Side-chain edits at the interface of an antibody Fv with ribosomal protein uL29

The target is the bacterial large ribosomal subunit protein uL29, with the sequence: MKNSEITALSAEDLQEKLNTEKANLQTMRFAHAISPLENPIKIRETKRLVARLSTEVRRRENEANS

The starting binder is an antibody Fv, with the sequence: VH: EVQLLESGGGLVQPGGSLRLSCAASGFTLSNHRMSWVRQAPGKGLEWVSSIRADSGKTYYADSVKGRFTISRDNSKNTLYLQMNSLRAEDTAVYYCARGGHPSVVYFIPMAVWGQGTTVTVSS VL: QAVLTQPASLSASPGASASLTCTLRSGIDVGINDIYWYQQKPGSPPQYLLRYESDSDKQQGSGVPSRFSGSKDASANAGILLISGLQSEDEADYYCMISLNIVYVFGGGTKLTVL

Predicted starting complex, target first:
């Protein structure tokens, strides 16, 4: 997902996308713990996407508070 | 002053229907995520339903899907919960709750609460 | 199996600290979830206290004293509400909450007694 796509999300779409990617990450991490050979590259990519979405949420929160 | 005032609770038999209302004052209801949360006597909190500010998309707890409908009337600044096919386990105080500021709705989904309205479902 | 588990009750002395735990079910990782905390006094609606994700990603509710704070215990898979300098008005029920995809889930609540 491109950064321009993240910054274009509405506040509620951004929140829902973040919640969805957190749920995906939990599912992949649980599957990996049961079968460790599962796709670790996908886990890392999803973790990075969660971080990028979280950063944008915090950026908007800080701007609303300034 | 921001206020939420629930009404429409009462005594109803199993299988019956009720419509709850939540009158909002001090803010524009359609600019915020709105939720219903219930609390059975002597029990904890249970989220029931939410409606999004921007899209009006609705979400429901599994325990109420197909029986309850959240809606709003922007001209009356009022949130509703239509409850059909009521069961004894629906007996609770029902709270209306407003999300935080629209631009940061993610981090405070239920920030401001009303006083609640009591629904009793008994045979 | 409960999604969030809280002890039913906890007691602590005035001036002491209380540590309220909210344990997430296996398969739900505390490390990536925002933990929301609510206070409810008898006869009153819940009040929002705070949100905690990390020390760099947290939010205190409006008017909530700084003696209320959040943390996580990763080894226990638990969110923690810390109340320091306990006062008699802190006697209340405390609920944790998470967003699980598109739904919200509350814990069962902890009754804090200050005596």

The site is mostly helical. One stretch runs from the loop residue S10 through an acidic patch (E12, D13 and E16) to K22, Q26 and R29, and a second contributes V57, R58, R60 and E61. The binder's heavy chain (HC) faces the acidic patch, its light chain (LC) covers N19 to R29, and both reach the second stretch. Binder residues always carry HC or LC, and residues without a prefix belong to the target. Numbering is sequential along each chain and follows no antibody scheme. All structures and outcomes described here are model predictions, and none has been measured.

The first variant, HC F107→Y in CDR-H3, is predicted to bind about as well as the starting design. The phenylalanine only grazes E61, whereas the tyrosine lies against Q15 and V57. Closer contact by an aromatic ring thus brings no evident gain, and the edit is not kept.

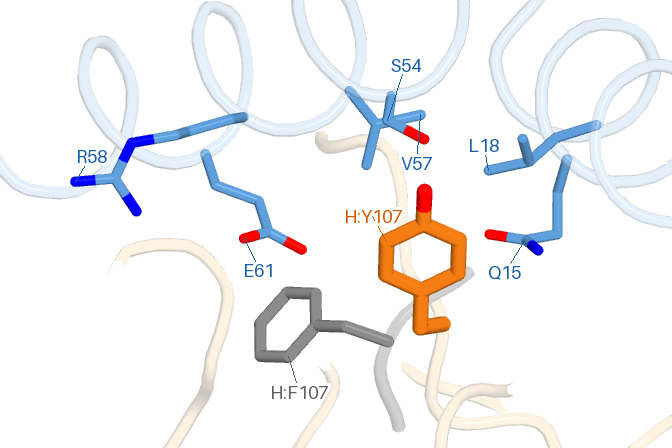
HC F107→Y near Q15, V57 and E61, with the old side chain in gray, the new one in orange and target residues in blue. The close-ups each come from a single predicted structure, whose polar contacts are dashed; the discussion ignores those that don't recur across predictions.

With HC D54→Y in CDR-H2, the design is far less likely to bind, by the model. The aspartate hydrogen-bonds to S10 and rests against E12, with which it also shares a backbone hydrogen bond, despite the nearby negative charges of E12 and D13. The model cannot place the tyrosine variant with confidence, so its contacts are unknown. A bulky ring may simply not fit where the short polar side chain does, and the aspartate stays.

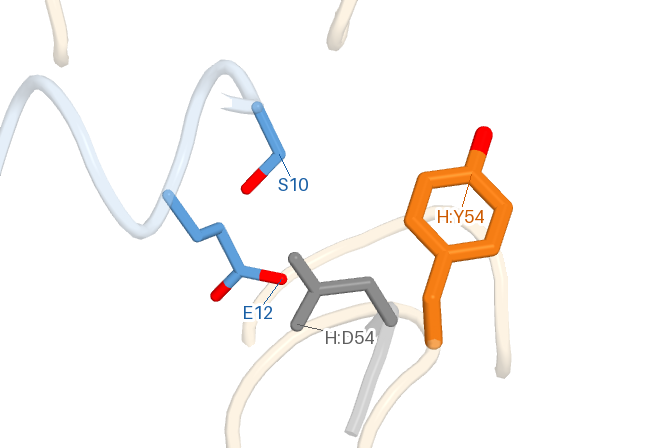
HC D54→Y beside S10 and E12, with the variant superimposed on the earlier design's pose.

The predicted effect of LC I28→L, in CDR-L1, is positive. Isoleucine scarcely reaches Q26, while leucine packs against it, although HC V104 loses its contact with E61 elsewhere. The two side chains are the same size, but leucine branches farther from the backbone, which may let it meet Q26 more comfortably. This variant becomes the best design so far.

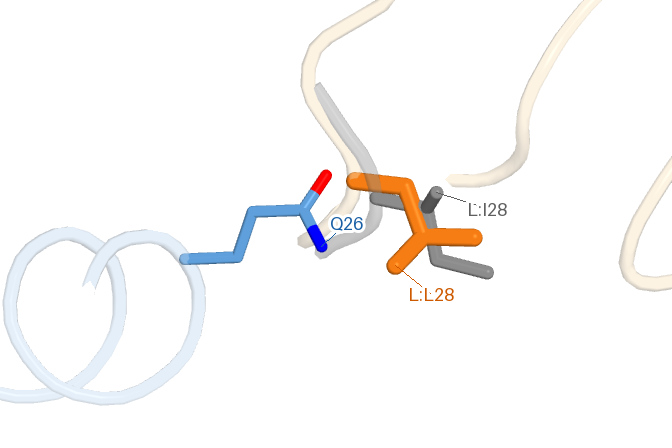
LC I28→L next to Q26.

LC D29→K, at the neighbouring position, is predicted to bind worse than the best design so far. The backbone hydrogen bond with Q26 survives, but the aspartate's salt bridge to R29 is gone. The likely cause is that a complementary charge beside the target's arginine has been replaced by a like one. The aspartate is retained.

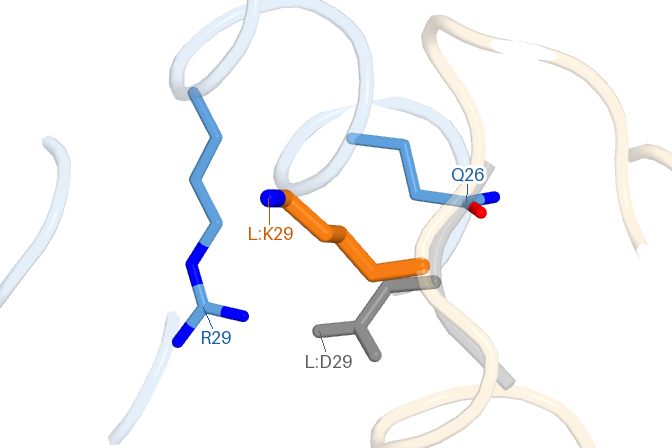
LC D29→K with Q26 and R29.

Further along CDR-L1, LC I32→W makes the design less likely to bind, by the model. Isoleucine sits against K22, L25 and Q26 and has a backbone hydrogen bond with K22. Tryptophan keeps L25 and Q26 and reaches V50, but lets go of K22. LC L28 also parts from Q26, and LC N101 from A23, suggesting that the large ring displaces the surrounding loops. The edit is set aside.

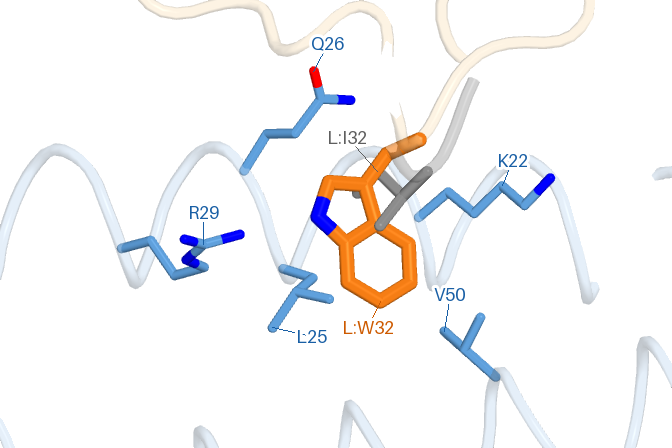
LC I32→W among K22, L25, Q26 and V50.

LC I32→E likewise has a negative predicted effect. Glutamate stays against Q26 and forms a salt bridge to R29, yet it gives up the packing with K22 and L25 and the backbone hydrogen bond. The contacts of LC L28 with Q26 and LC N101 with A23 again disappear. A new charge pair apparently does not repay the loss of the isoleucine's fit against the helix, so isoleucine remains.

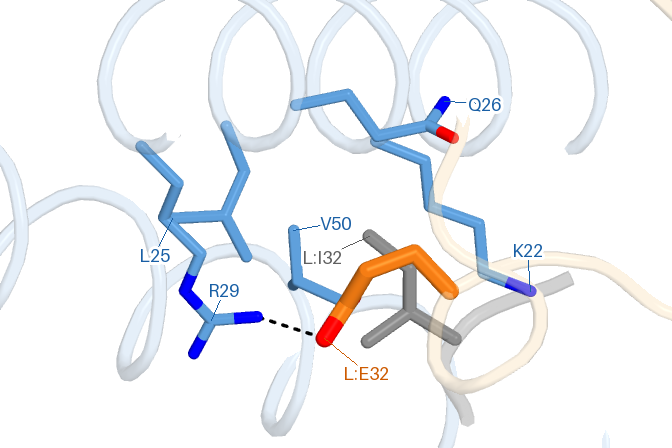
LC I32→E among K22, L25, Q26 and R29.

The variant HC F107→T is predicted to bind better. In the best design so far, the phenylalanine has settled against Q15, V57 and E61, whereas threonine only brushes Q15. The contacts alone do not explain the gain. Since tyrosine makes no difference here, one possibility is that an aromatic ring is dispensable and a smaller residue lets CDR-H3 sit more easily. The edit is carried forward alongside LC I28→L.

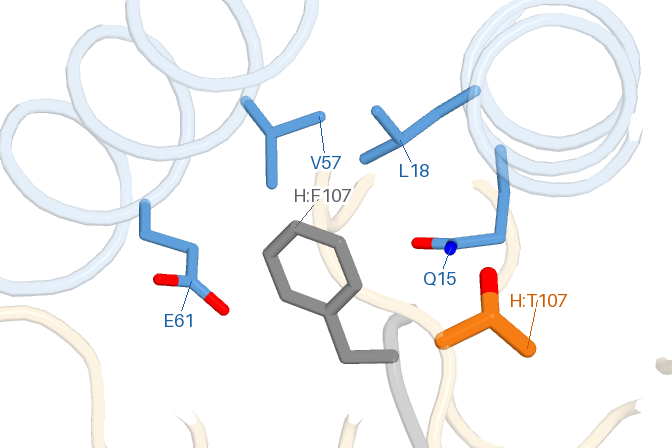
HC F107→T with Q15, L18, V57 and E61.

In CDR-L3, LC I102→T leaves predicted binding essentially unchanged. Either side chain rests against E16, and the variant also gains a salt bridge between the framework residue LC R51 and E61. Both residues branch at the β-carbon, so that shared shape may be enough here, whatever the polarity. The best design so far keeps its isoleucine.

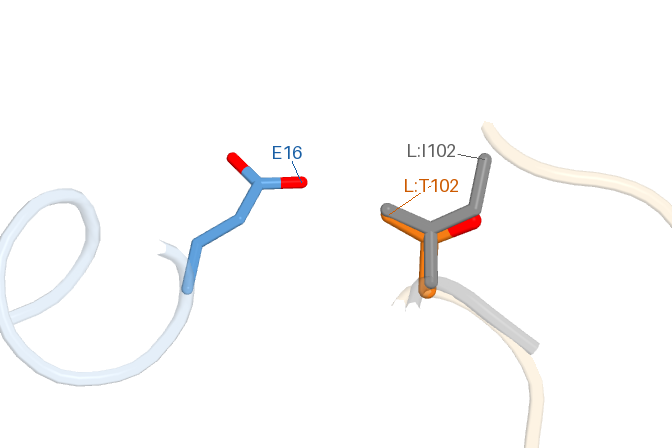
LC I102→T beside E16.

HC Y59→F, in CDR-H2, is less likely to bind, by the model. The edit removes only the hydroxyl group, and with it the hydrogen bond to E16, leaving a ring that hardly meets the glutamate. Elsewhere, LC D57 no longer packs against R58. The result suggests that E16 is best served by a hydrogen-bond donor at this position, and the tyrosine stays.

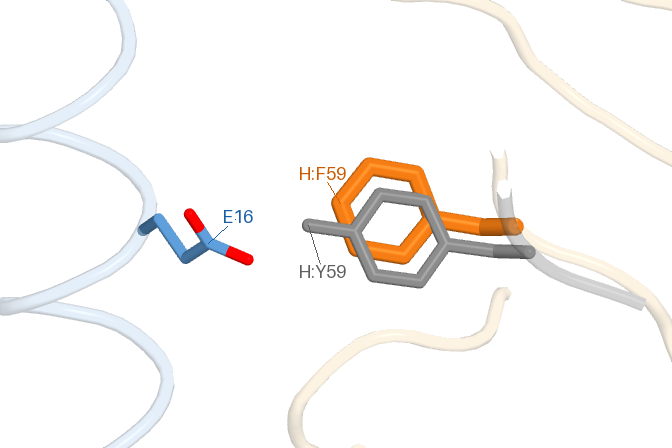
HC Y59→F beside E16.

For HC R33→I in CDR-H1, the predicted effect is strongly negative. The arginine forms a salt bridge with E12 in the starting design, but in the best design so far it only skirts E12 and E16. Isoleucine makes a similarly faint contact with E12. So small a change in contacts does not account for so large a loss. Electrostatic attraction acts beyond touching distance, however, and a positive charge near the acidic patch may be what matters. The edit is not adopted.

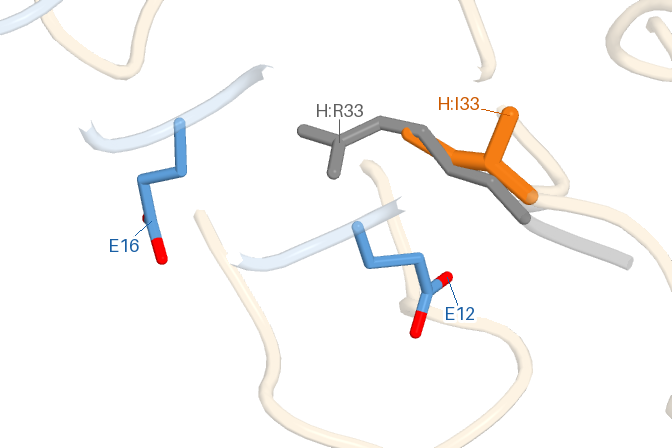
HC R33→I near E12 and E16.

LC N101→G, in CDR-L3, makes the design more likely to bind, by the model. Asparagine hydrogen-bonds to T20, while glycine has only glancing contact with N19, T20 and A23, so no new interaction explains the improvement. Glycine has no side chain and allows backbone angles that other residues disfavour, which could ease the turn of the loop past the helix. This edit joins LC I28→L and HC F107→T in the best design so far.

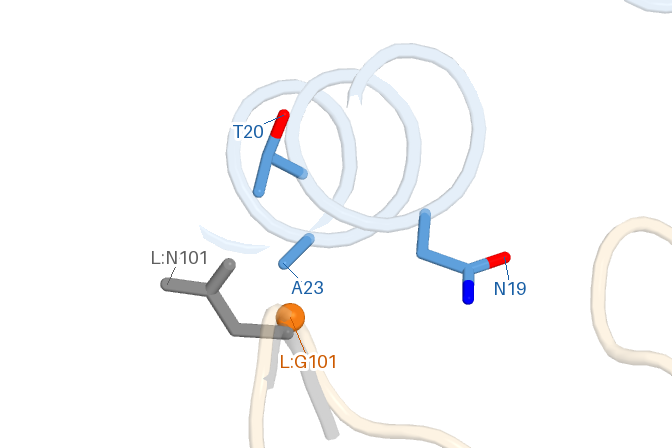
LC N101→G facing N19, T20 and A23.

Back in CDR-H2, HC R52→N is predicted to bind far worse. Arginine lies along E12 and forms salt bridges with D13 and E16. Asparagine still touches E12 and hydrogen-bonds to E16, but as a neutral residue it cannot pair with either charge. HC D54 also loses its hydrogen bond to S10 and moves away from D13, while HC Y106 gains contact with A11. The lost charge pairing is the probable cause, and arginine is kept.

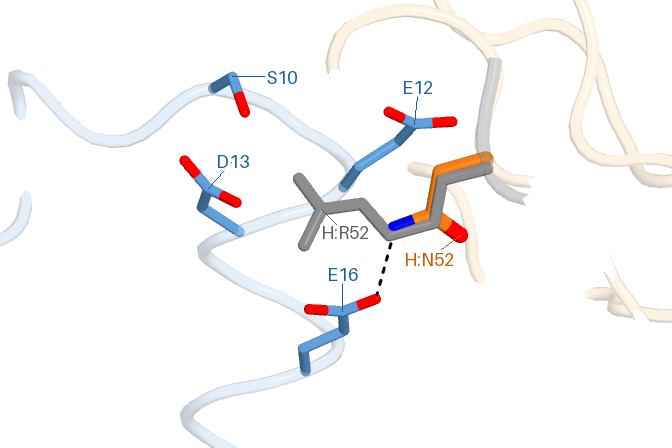
HC R52→N with S10, E12, D13 and E16.

The variant LC G101→I is much less likely to bind, by the model. Where glycine just skims the helix, isoleucine packs against T20 and A23 and has a backbone hydrogen bond with N19. Elsewhere HC R52 gains packing with E16, but the salt bridge from LC D57 to R58 breaks. Together with the advantage of glycine over asparagine, this suggests that a side chain here strains the loop or shifts the binder, even while making contacts of its own. Glycine stays in place.

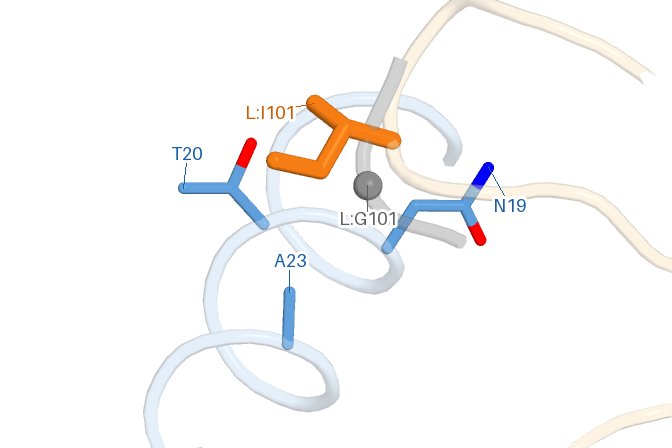
LC G101→I facing N19, T20 and A23.

The predicted effect of HC V105→T, in CDR-H3, is neutral. Valine leans on V57 and R60, whereas the similarly shaped but more polar threonine finds no consistent partner on the target. That this packing can go without evident cost implies that it contributes little. The edit is not carried forward.

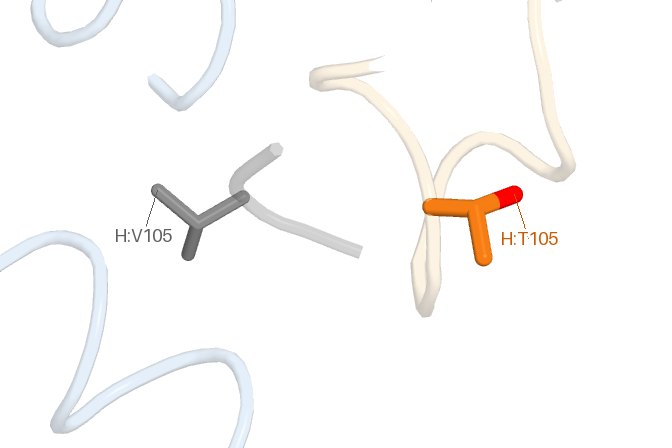
HC V105→T, with the old binder superimposed on the new pose and no target residue near enough to be drawn.

HC R52→Q is predicted to bind worse than the best design so far. Glutamine preserves the contact with E12 but not the salt bridges to D13 and E16. HC D54 again loses its bond to S10 and its proximity to D13, and here it comes away from E12 as well. The missing charge is once more the likely reason, though the contacts do not show why the penalty is milder than with asparagine. Arginine remains.

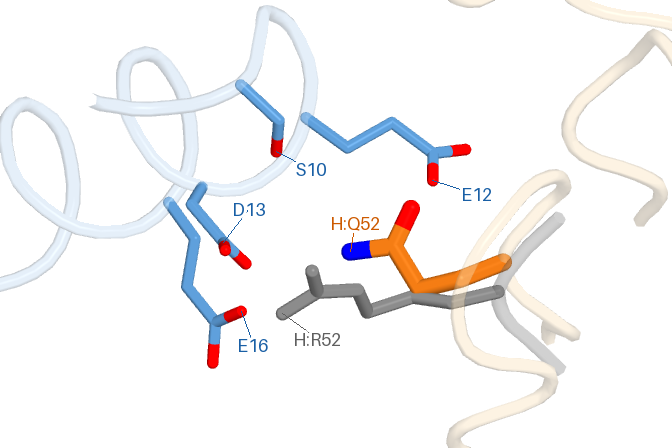
HC R52→Q with S10, E12, D13 and E16.

With LC I32→Q, the predicted effect is negative. Glutamine holds on to Q26 but loses the packing and the backbone hydrogen bond with K22. Farther off, HC V105 gains contact with E61 and LC D57 loses its salt bridge to R58. Tryptophan, glutamate and glutamine differ widely in chemistry, yet each forfeits K22, which points to that contact as the isoleucine's main contribution. The edit is dropped.

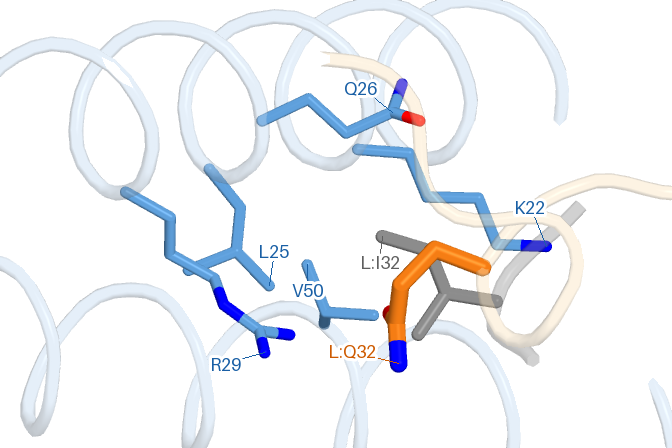
LC I32→Q among K22, L25, Q26 and R29.

LC L28→W leaves the design less likely to bind, by the model. Tryptophan lies against Q26 just as leucine does, so the differences appear in its neighbours: LC D29 now packs against R29, and LC I32 no longer packs against K22. The larger ring seems to rearrange CDR-L1 at the expense of the K22 contact. Leucine is retained.

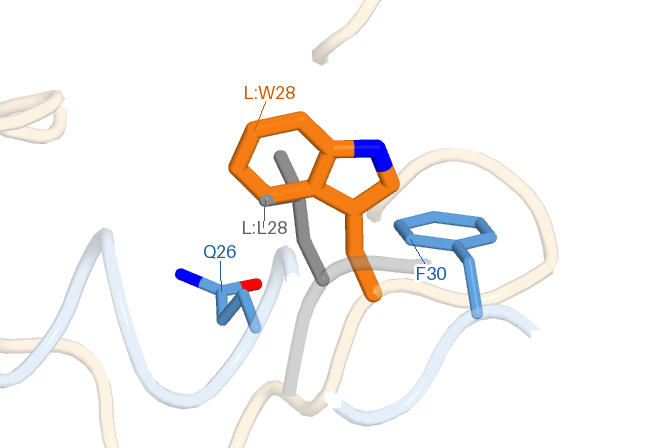
LC L28→W near Q26 and F30.

The variant HC R52→H is predicted to bind much worse. Histidine touches E12 but makes no salt bridge to D13 or E16, and HC D54 loses the same contacts as in the glutamine variant. Histidine is shorter than arginine and mostly uncharged at neutral pH, so it probably supplies neither the reach nor the charge that the acidic patch calls for. The edit is not kept.

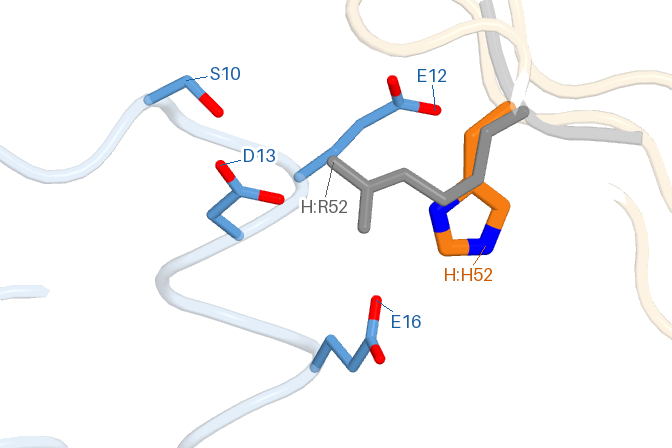
HC R52→H with S10, E12, D13 and E16.

The best design overall carries LC I28→L, HC F107→T and LC N101→G. It is predicted to bind far better than the starting design, although the model is only moderately confident of its interface. Its sequence is: VH: EVQLLESGGGLVQPGGSLRLSCAASGFTLSNHRMSWVRQAPGKGLEWVSSIRADSGKTYYADSVKGRFTISRDNSKNTLYLQMNSLRAEDTAVYYCARGGHPSVVYTIPMAVWGQGTTVTVSS VL: QAVLTQPASLSASPGASASLTCTLRSGLDVGINDIYWYQQKPGSPPQYLLRYESDSDKQQGSGVPSRFSGSKDASANAGILLISGLQSEDEADYYCMISLGIVYVFGGGTKLTVL

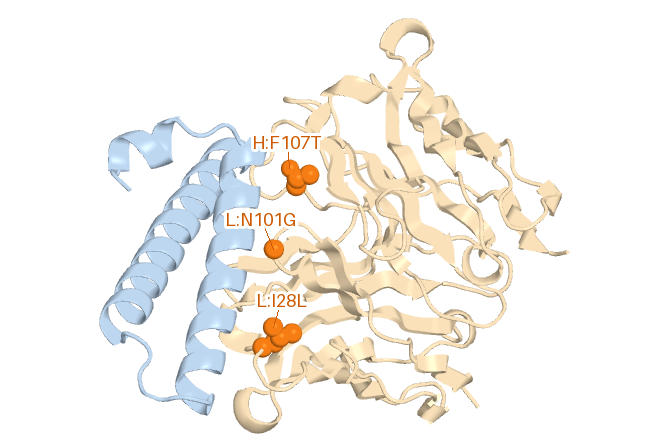
The whole final complex, with the target in pale blue, the binder in pale orange and the side chains that differ from the start as orange spheres.

Taken together, the predictions favour a binder that matches the charges along the site. At the acidic end they favour arginine at HC 52, paired with D13 and E16, and arginine nearby at HC 33. These are supported by a hydroxyl at HC 59 for E16 and by aspartate at HC 54, which bonds to S10. At the other end they favour an acidic residue at LC 29 opposite R29, with medium-sized aliphatic side chains around it: leucine at LC 28 against Q26, and isoleucine at LC 32 against K22 and Q26. The final model also pairs LC D34 with K22, LC D57 with R58 and LC R51 with E61, though no variant tests these positions.

Elsewhere the predictions favour small residues, namely glycine at LC 101 and threonine at HC 107, even though larger ones touch more of the target. LC 102 and HC 105 accept threonine with little change. The edits to avoid, by the model, are those that remove positive charge or hydrogen bonding near the acidic patch, put a positive charge opposite R29, make LC 32 polar, or add bulk at HC 54, LC 28, LC 32 or LC 101.